# Reshaping a nanobody against a SnoaL-like protein

A glutamine stood between a valine and a leucine on one strand of the target, a polar amide in greasy company. The target was a SnoaL-like domain-containing protein from Nocardiaceae, and the binder was a nanobody.

Target sequence: MSEITHADVVYGVQTAIAMYTQALDTGRTDDIVATFGAEATSEIDGVGTFQGHDALQEVYAGMVPTAPQRHLVGNIVITSWTAGEAAATSDLVFLLRGENGWAVQLLGRYEDVLVRDGDAWLFRSRKLSLTM

Starting nanobody: QVQLVESGGGSVQPGGSLRLSCVVSGYTSSFLNKGWFRQVPGKGLEWVSGIYPGIDDAYYADSVKGRFTISQDNAKNTVYLQMNSLKPEDTAMYYCAARLGSNIRGPVSAYWGKGTQVTVSS

Here is the predicted structure of the unmutated complex.
Amino acid sequence: MSEITHADVVYGVQTAIAMYTQALDTGRTDDIVATFGAEATSEIDGVGTFQGHDALQEVYAGMVPTAPQRHLVGNIVITSWTAGEAAATSDLVFLLRGENGWAVQLLGRYEDVLVRDGDAWLFRSRKLSLTM
Amino acid sequence: QVQLVESGGGSVQPGGSLRLSCVVSGYTSSFLNKGWFRQVPGKGLEWVSGIYPGIDDAYYADSVKGRFTISQDNAKNTVYLQMNSLKPEDTAMYYCAARLGSNIRGPVSAYWGKGTQVTVSS
Repeated sequence: MSEITHADVVYGVQTAIAMYTQALDTGRTDDIVATFGAEATSEIDGVGTFQGHDALQEVYAGMVPTAPQRHLVGNIVITSWTAGEAAATSDLVFLLRGENGWAVQLLGRYEDVLVRDGDAWLFRSRKLSLTM
Repeated sequence: QVQLVESGGGSVQPGGSLRLSCVVSGYTSSFLNKGWFRQVPGKGLEWVSGIYPGIDDAYYADSVKGRFTISQDNAKNTVYLQMNSLKPEDTAMYYCAARLGSNIRGPVSAYWGKGTQVTVSS
């Protein structure tokens, strides 16, 4: 019986966020979907709400980059946790590379719930809200 | 949510010009890339042109380069497609679309208008 510490939860949550983010920016759709549990939801402001791997595969396949892009996620705060579940908030800066260099395209905030599955932490829900 | 309303379609002779407009409304509309797609009866949806809101870079399908120009007026929340030197093969229903991220070319879960018909015939 190994006990899960707060540090283990922080590491697991940050890893899931980083894996999602890098997969999104490199067009690795299967890897994005793999960060979600089988019945998980992704709510994307300006796009919609999607549940389950089939729906997630479809929506993220439509987000494969056609220009250089970066999602930078920071200010990650674990707002509650147990050994099997965690809630987190974080901030997003989304950048695109155009002819005149990199520019901020949007700002946002994630509200996430993750559940532990073996050694991994998977999103149960991920909500993106855009900051006006 | 986001709503898109196209206008400016119509009938024109080969070599003529039309200007399509798409008014984009809703609280997230300023963050979305915008573009035009078209559908010829009996064929699939074809990407025509796209523009990124933050950087104003414009992109075109090879079939329309040099003839079509996409532009935007952020103060009016409107994207335009100026279509010059029109050919019969440009006949299609033209749809305005808006979506998040850098992908401006593929069909995707996005906001779509109802379309505006462009007919090029003599």

All structures were computed, and each swap's effect was inferred from a model's assessment of the interface, not measured. Each step altered the baseline, the best design so far. Nanobody numbering is sequential, not by an antibody scheme.

## Step 1: S109->A

The CDR3 swap S109->A was predicted to strengthen binding. The starting nanobody had no reliable placement, whereas this variant settled with A109 grazing target V59 and G62. Losing a hydroxyl may have suited that nonpolar helical surface. A109 entered the baseline.

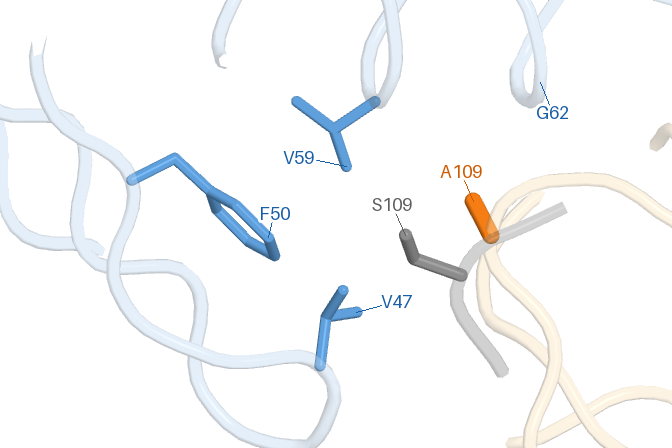
S109->A near target V59 and G62, with the old side chain gray, the new one orange and target residues blue. Each close-up shows one of several predicted models, with close polar atoms joined by dashes; the discussion ignores those that don't recur across predictions.

## Step 2: N103->H

With N103->H in CDR3, predicted binding was much weaker. The asparagine had rested against target M63, V64 and T66 and hydrogen-bonded to the V64 backbone. The variant could not be placed confidently, so perhaps this baseline could not accommodate the ring.

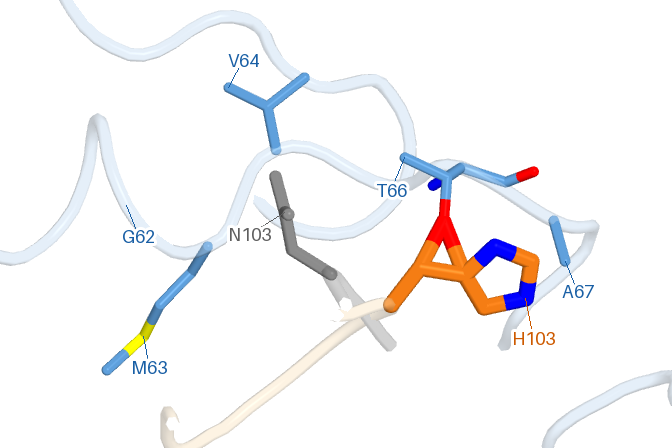
N103->H beside target M63, V64 and T66.

## Step 3: G54->S

G54->S in CDR2 underperformed in silico. The serine met target Q105, where glycine had made no lasting contact, and binder N33, I55 and N103 gained interactions. Binder V108 lost its packing against target G62, but the contacts did not readily explain the decline.

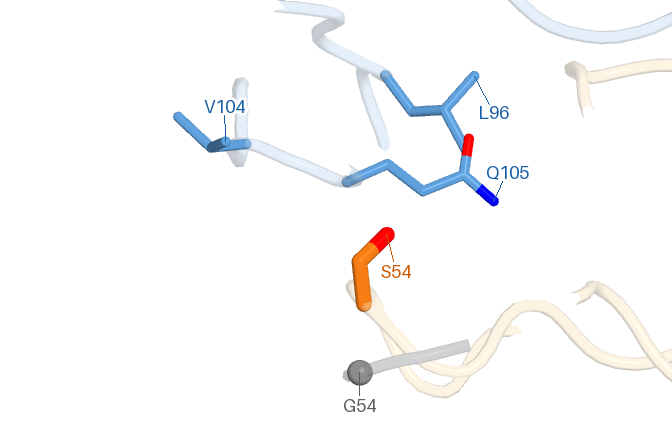
G54->S beside target L96, V104 and Q105.

## Step 4: R99->I

R99->I in CDR3 made the nanobody far less likely to bind, by the model. The arginine had only brushed target G62, yet no dependable pose survived its replacement. So light a contact did not account for the loss.

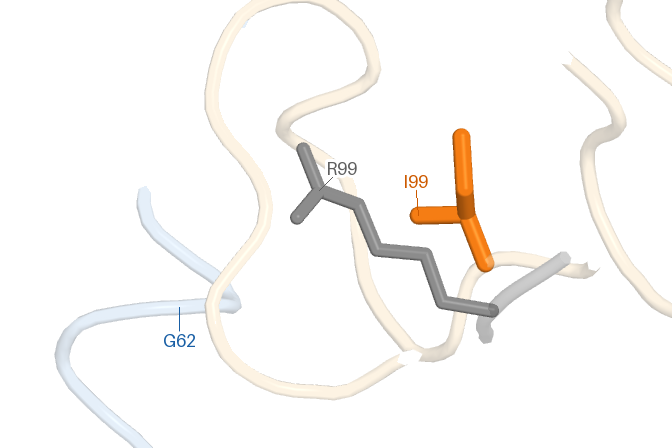
R99->I near target G62, with the variant laid onto the earlier pose.

## Step 5: T28->S

The CDR1 swap T28->S was predicted to weaken binding. Threonine had lain against target G46 and L130, and with serine the placement became uncertain. Its methyl group may have helped seat this version of the loop.

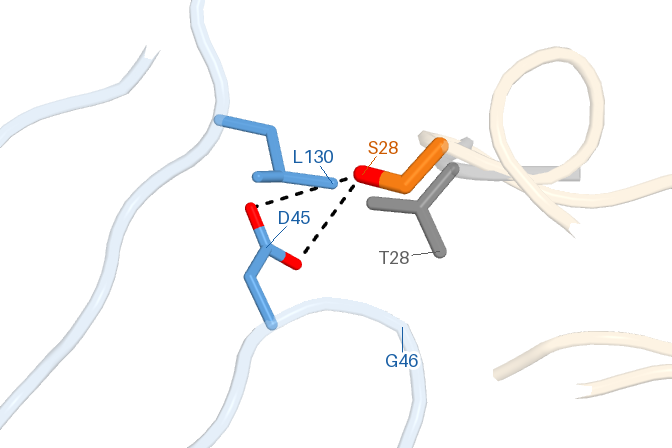
T28->S beside target D45, G46 and L130.

## Step 6: P53->T, G54->S and D57->E

Together, the CDR2 swaps P53->T, G54->S and D57->E outperformed the baseline in silico. T53 gave up proline's faint touch on target Q105, but S54 packed there, and binder F31 and N33 gained hydrogen bonds to it. E57 kept aspartate's contacts with target G98 and E99, including the nearby like charge.

Since S54 alone had underperformed, its value apparently depended on its neighbours. All three swaps were carried forward.

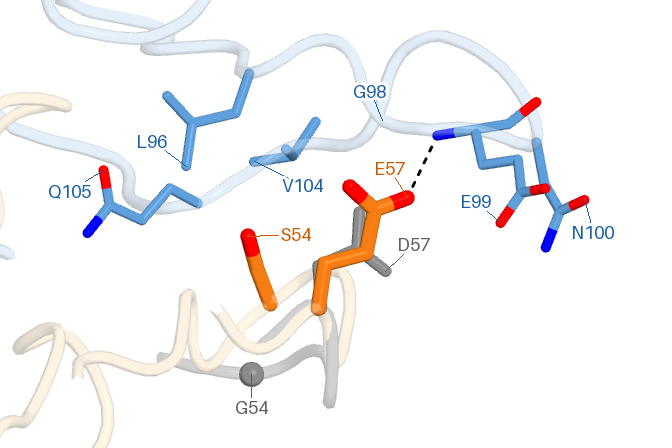
D57->E and G54->S with target G98, E99 and Q105.

## Step 7: T28->S, R99->I and G106->S

Predicted binding was stronger with T28->S, R99->I and G106->S. Binder position 28 released target L130, which binder Y27 and L32 now covered. Position 99 lost a hydrogen bond to the target G62 backbone, while S106 formed one that glycine had lacked. Binder T53 also bonded to target Q105, although F31, E57 and L100 each lost some packing.

S106 may have compensated for two previously unfavorable swaps, but it was not added alone, and the baseline had changed. All three were kept.

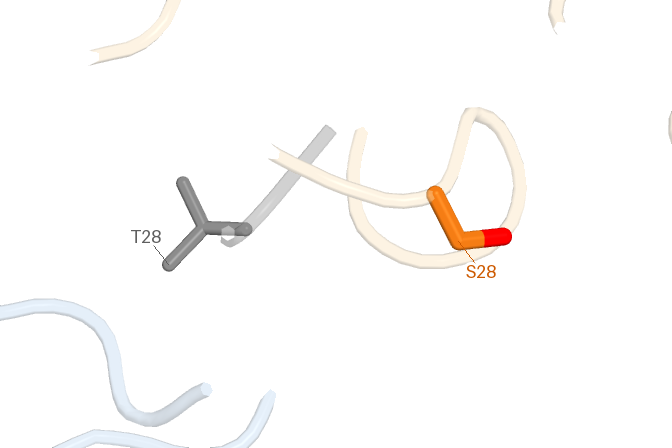
T28->S, with the old binder laid onto the new pose and no target residue close enough to draw.

## Step 8: S102->K

S102->K in CDR3 was predicted to weaken binding sharply. The serine had hydrogen-bonded to target T66, A67 and Q69, and lysine left no credible pose. A long, charged chain probably could not replace a small hydroxyl tucked against the target backbone.

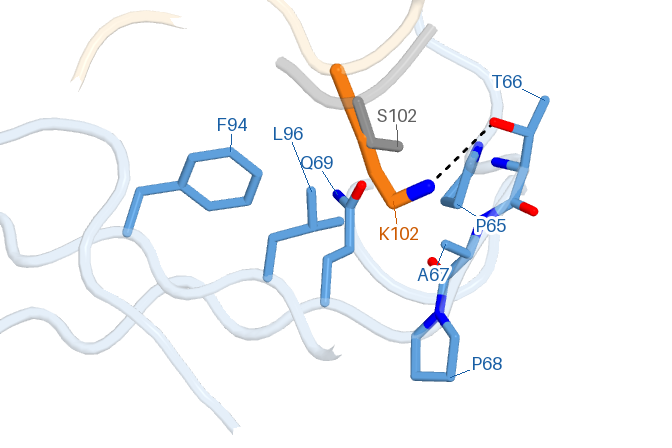
S102->K among target T66, A67 and Q69.

## Step 9: F31->M, G101->R and Y111->F

Combining F31->M, G101->R and Y111->F made binding far less likely, by the model. Binder residue 31 moved from target M132 to V104 and Q105. R101 reached target M63 and H71, where glycine had merely skimmed F94. F111 retained tyrosine's packing but lost its hydrogen bond to the target D45 backbone, and CDR2 shed contacts with target A67 and Q105. Either the added bulk or the missing hydroxyl could have contributed.

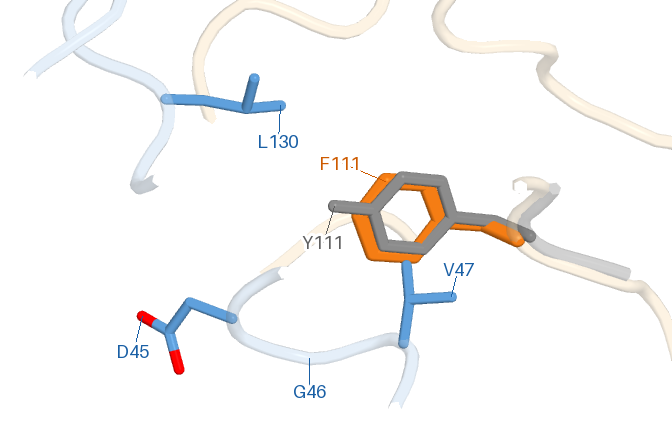
Y111->F beside target D45, G46, V47 and L130.

## Step 10: T53->P, S54->G and A109->S

The reversions T53->P, S54->G and A109->S gave weaker predicted binding. Binder positions 33, 53 and 54 lost their hydrogen bonds to target Q105, while residue 109 still lay against target M63. That pattern suggested a cost in CDR2, though no swap was isolated.

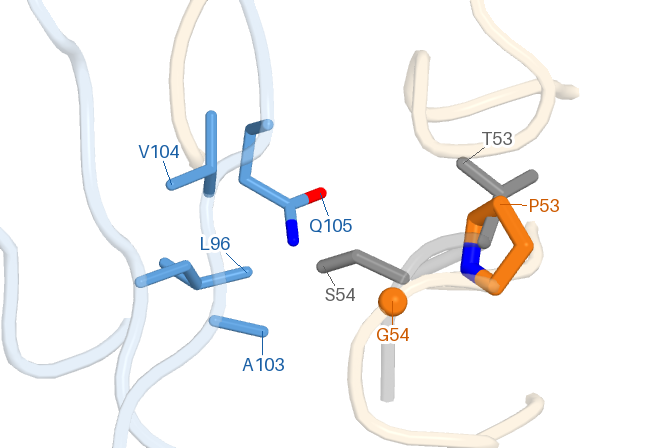
S54->G and T53->P near target A103 and Q105.

## Step 11: S30->Y, G101->R and S102->G

The variant carrying S30->Y, G101->R and S102->G underperformed in silico. Y30, like serine, hardly reached the target, and R101 pressed against target L24 and M63. G102 kept a backbone hydrogen bond to target T66 but lost serine's side-chain bonds, and binder N103 lost its bonds to target G62 and V64. The new packing apparently could not repay those polar losses.

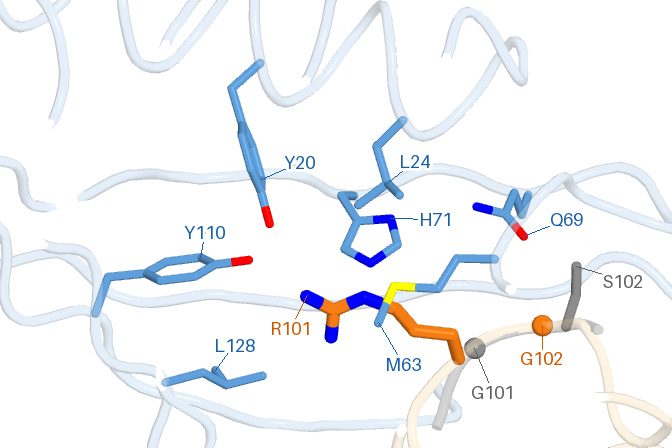
S102->G and G101->R with target L24, M63 and Q69.

## Step 12: N33->S, S102->N and V108->G

N33->S, S102->N and V108->G were jointly predicted to weaken binding. S33 still bonded to target Q105. N102 retained target Q69 but traded T66 and A67 for the M63 backbone, and G108 surrendered valine's packing against target V59 and G62. The pose shifted, plausibly because two CDR3 footholds changed at once.

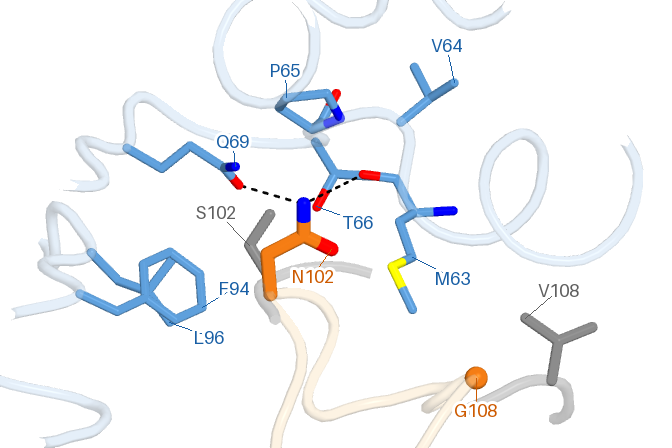
S102->N and V108->G with target M63, T66 and Q69.

## Step 13: S54->F, S102->N and V108->G

Predicted binding was far weaker with S54->F, S102->N and V108->G, and the model found no reliable arrangement. Two swaps were shared with step 12, so the steeper fall may have reflected phenylalanine replacing a hydroxyl bonded to target Q105. However, binder position 33 also differed between those variants.

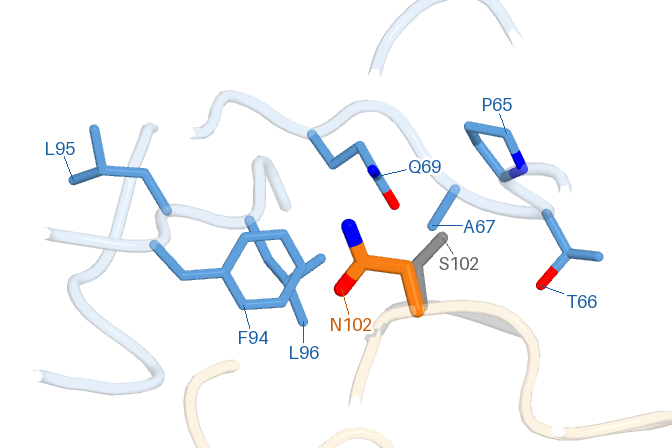
S102->N near target T66, A67 and Q69, with the variant laid onto the earlier pose.

## Step 14: S106->Y

S106->Y in CDR3 greatly underperformed in silico. Serine had hydrogen-bonded to the target G62 backbone, whereas tyrosine scarcely met that residue, and binder L32, Y52 and T53 lost contacts too. The ring probably carried its hydroxyl too far out to substitute.

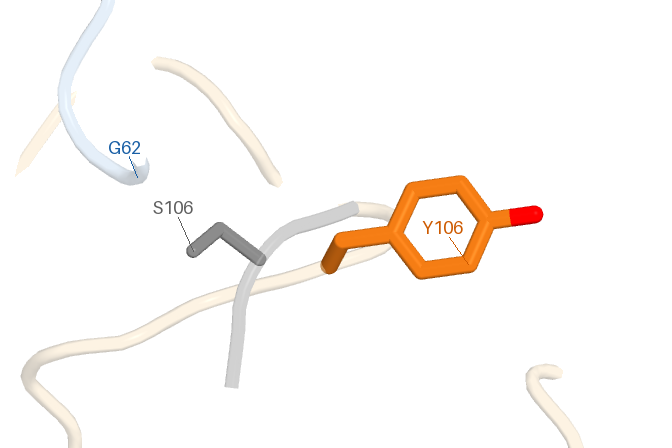
S106->Y beside target G62.

## Step 15: N103->L

After N103->L, the nanobody was much less likely to bind, by the model. Asparagine had bonded to the backbone of target G62 and V64, and leucine yielded no trustworthy pose. A wholly nonpolar side chain may have been a poor neighbour for those backbone groups.

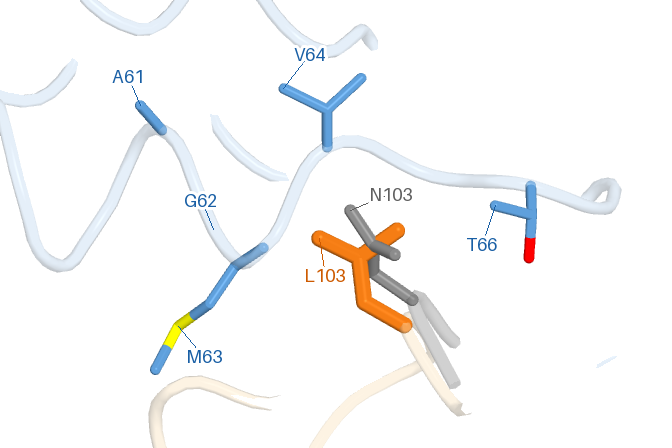
N103->L beside target G62, M63 and V64.

## Step 16: N103->H

On the current baseline, N103->H was predicted to strengthen binding, and it was kept. Histidine gave up asparagine's hydrogen bonds and nestled against target G62 and M63. Binder Y52 gained a bond to the target T66 backbone, while binder N33 lost one to target Q105.

Asparagine's bonds were therefore dispensable here, and a flat, polar ring may have fitted where leucine did not. The contrast with step 2 suggested that the intervening swaps had changed its surroundings.

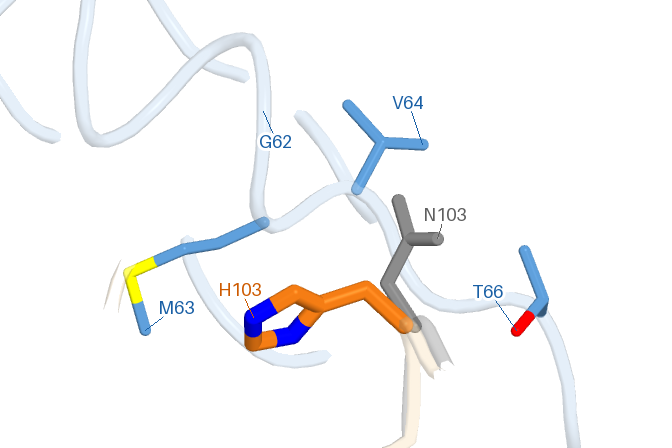
N103->H with target G62, M63, V64 and T66.

## Step 17: F31->I

F31->I in CDR1 left predicted binding weaker. Isoleucine preserved the backbone hydrogen bond to target Q105 and added packing there and on L106. Binder N33 regained its bond to Q105, but binder S30 and S54 lost their backbone bonds to it, which may have outweighed the gains.

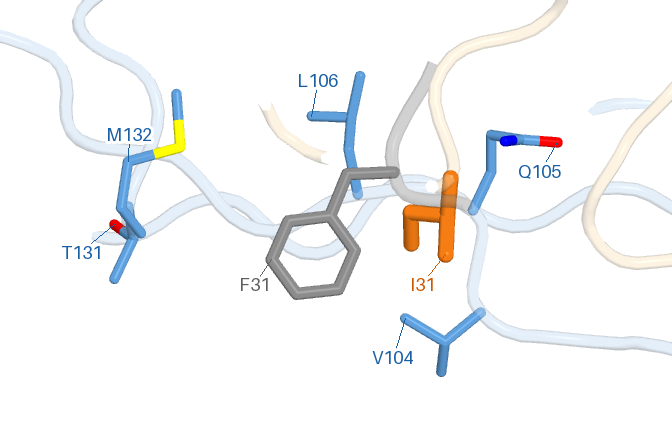
F31->I beside target Q105, L106 and M132.

## The resulting design

The best design came from step 16 and carried T28->S, P53->T, G54->S, D57->E, R99->I, N103->H, G106->S and S109->A. Its interface was confidently modelled, and its predicted binding was far stronger than at the start.

Final nanobody: QVQLVESGGGSVQPGGSLRLSCVVSGYSSSFLNKGWFRQVPGKGLEWVSGIYTSIDEAYYADSVKGRFTISQDNAKNTVYLQMNSLKPEDTAMYYCAAILGSHIRSPVAAYWGKGTQVTVSS

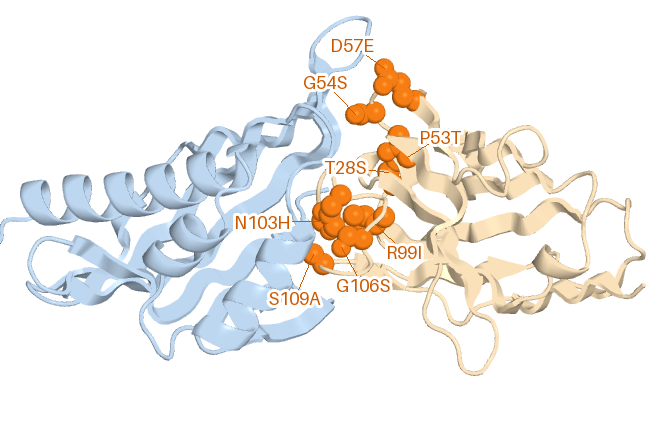
The final complex, with the target pale blue, the binder pale orange and side chains that differ from the start as orange spheres.

## What the predictions favored

The predictions favored surrounding target Q105 with hydrogen-bond partners: the small hydroxyl side chains of binder T53 and S54, and the backbone of binder S30 and F31. In CDR3, they favored serine at 102 against target T66, A67 and Q69, and serine at 106 against target G62.

Packing framed these polar contacts. Binder H103, V108 and A109 covered target V59, G62 and M63 with a polar ring and compact nonpolar groups. Binder Y27, L32, L100 and Y111 gathered around target L130, while binder Y52 and Y111 combined ring packing with bonds to target T66 and D45, respectively.

The predictions disfavored bulk at binder positions 102 and 106, leucine at 103 and isoleucine at 31. Combinations containing R101, G108 or F54 also fared poorly. Swaps at 28, 54, 99 and 103 underperformed alone on an early baseline yet appeared in the best design, so each verdict held only for the sequence in which it was tested.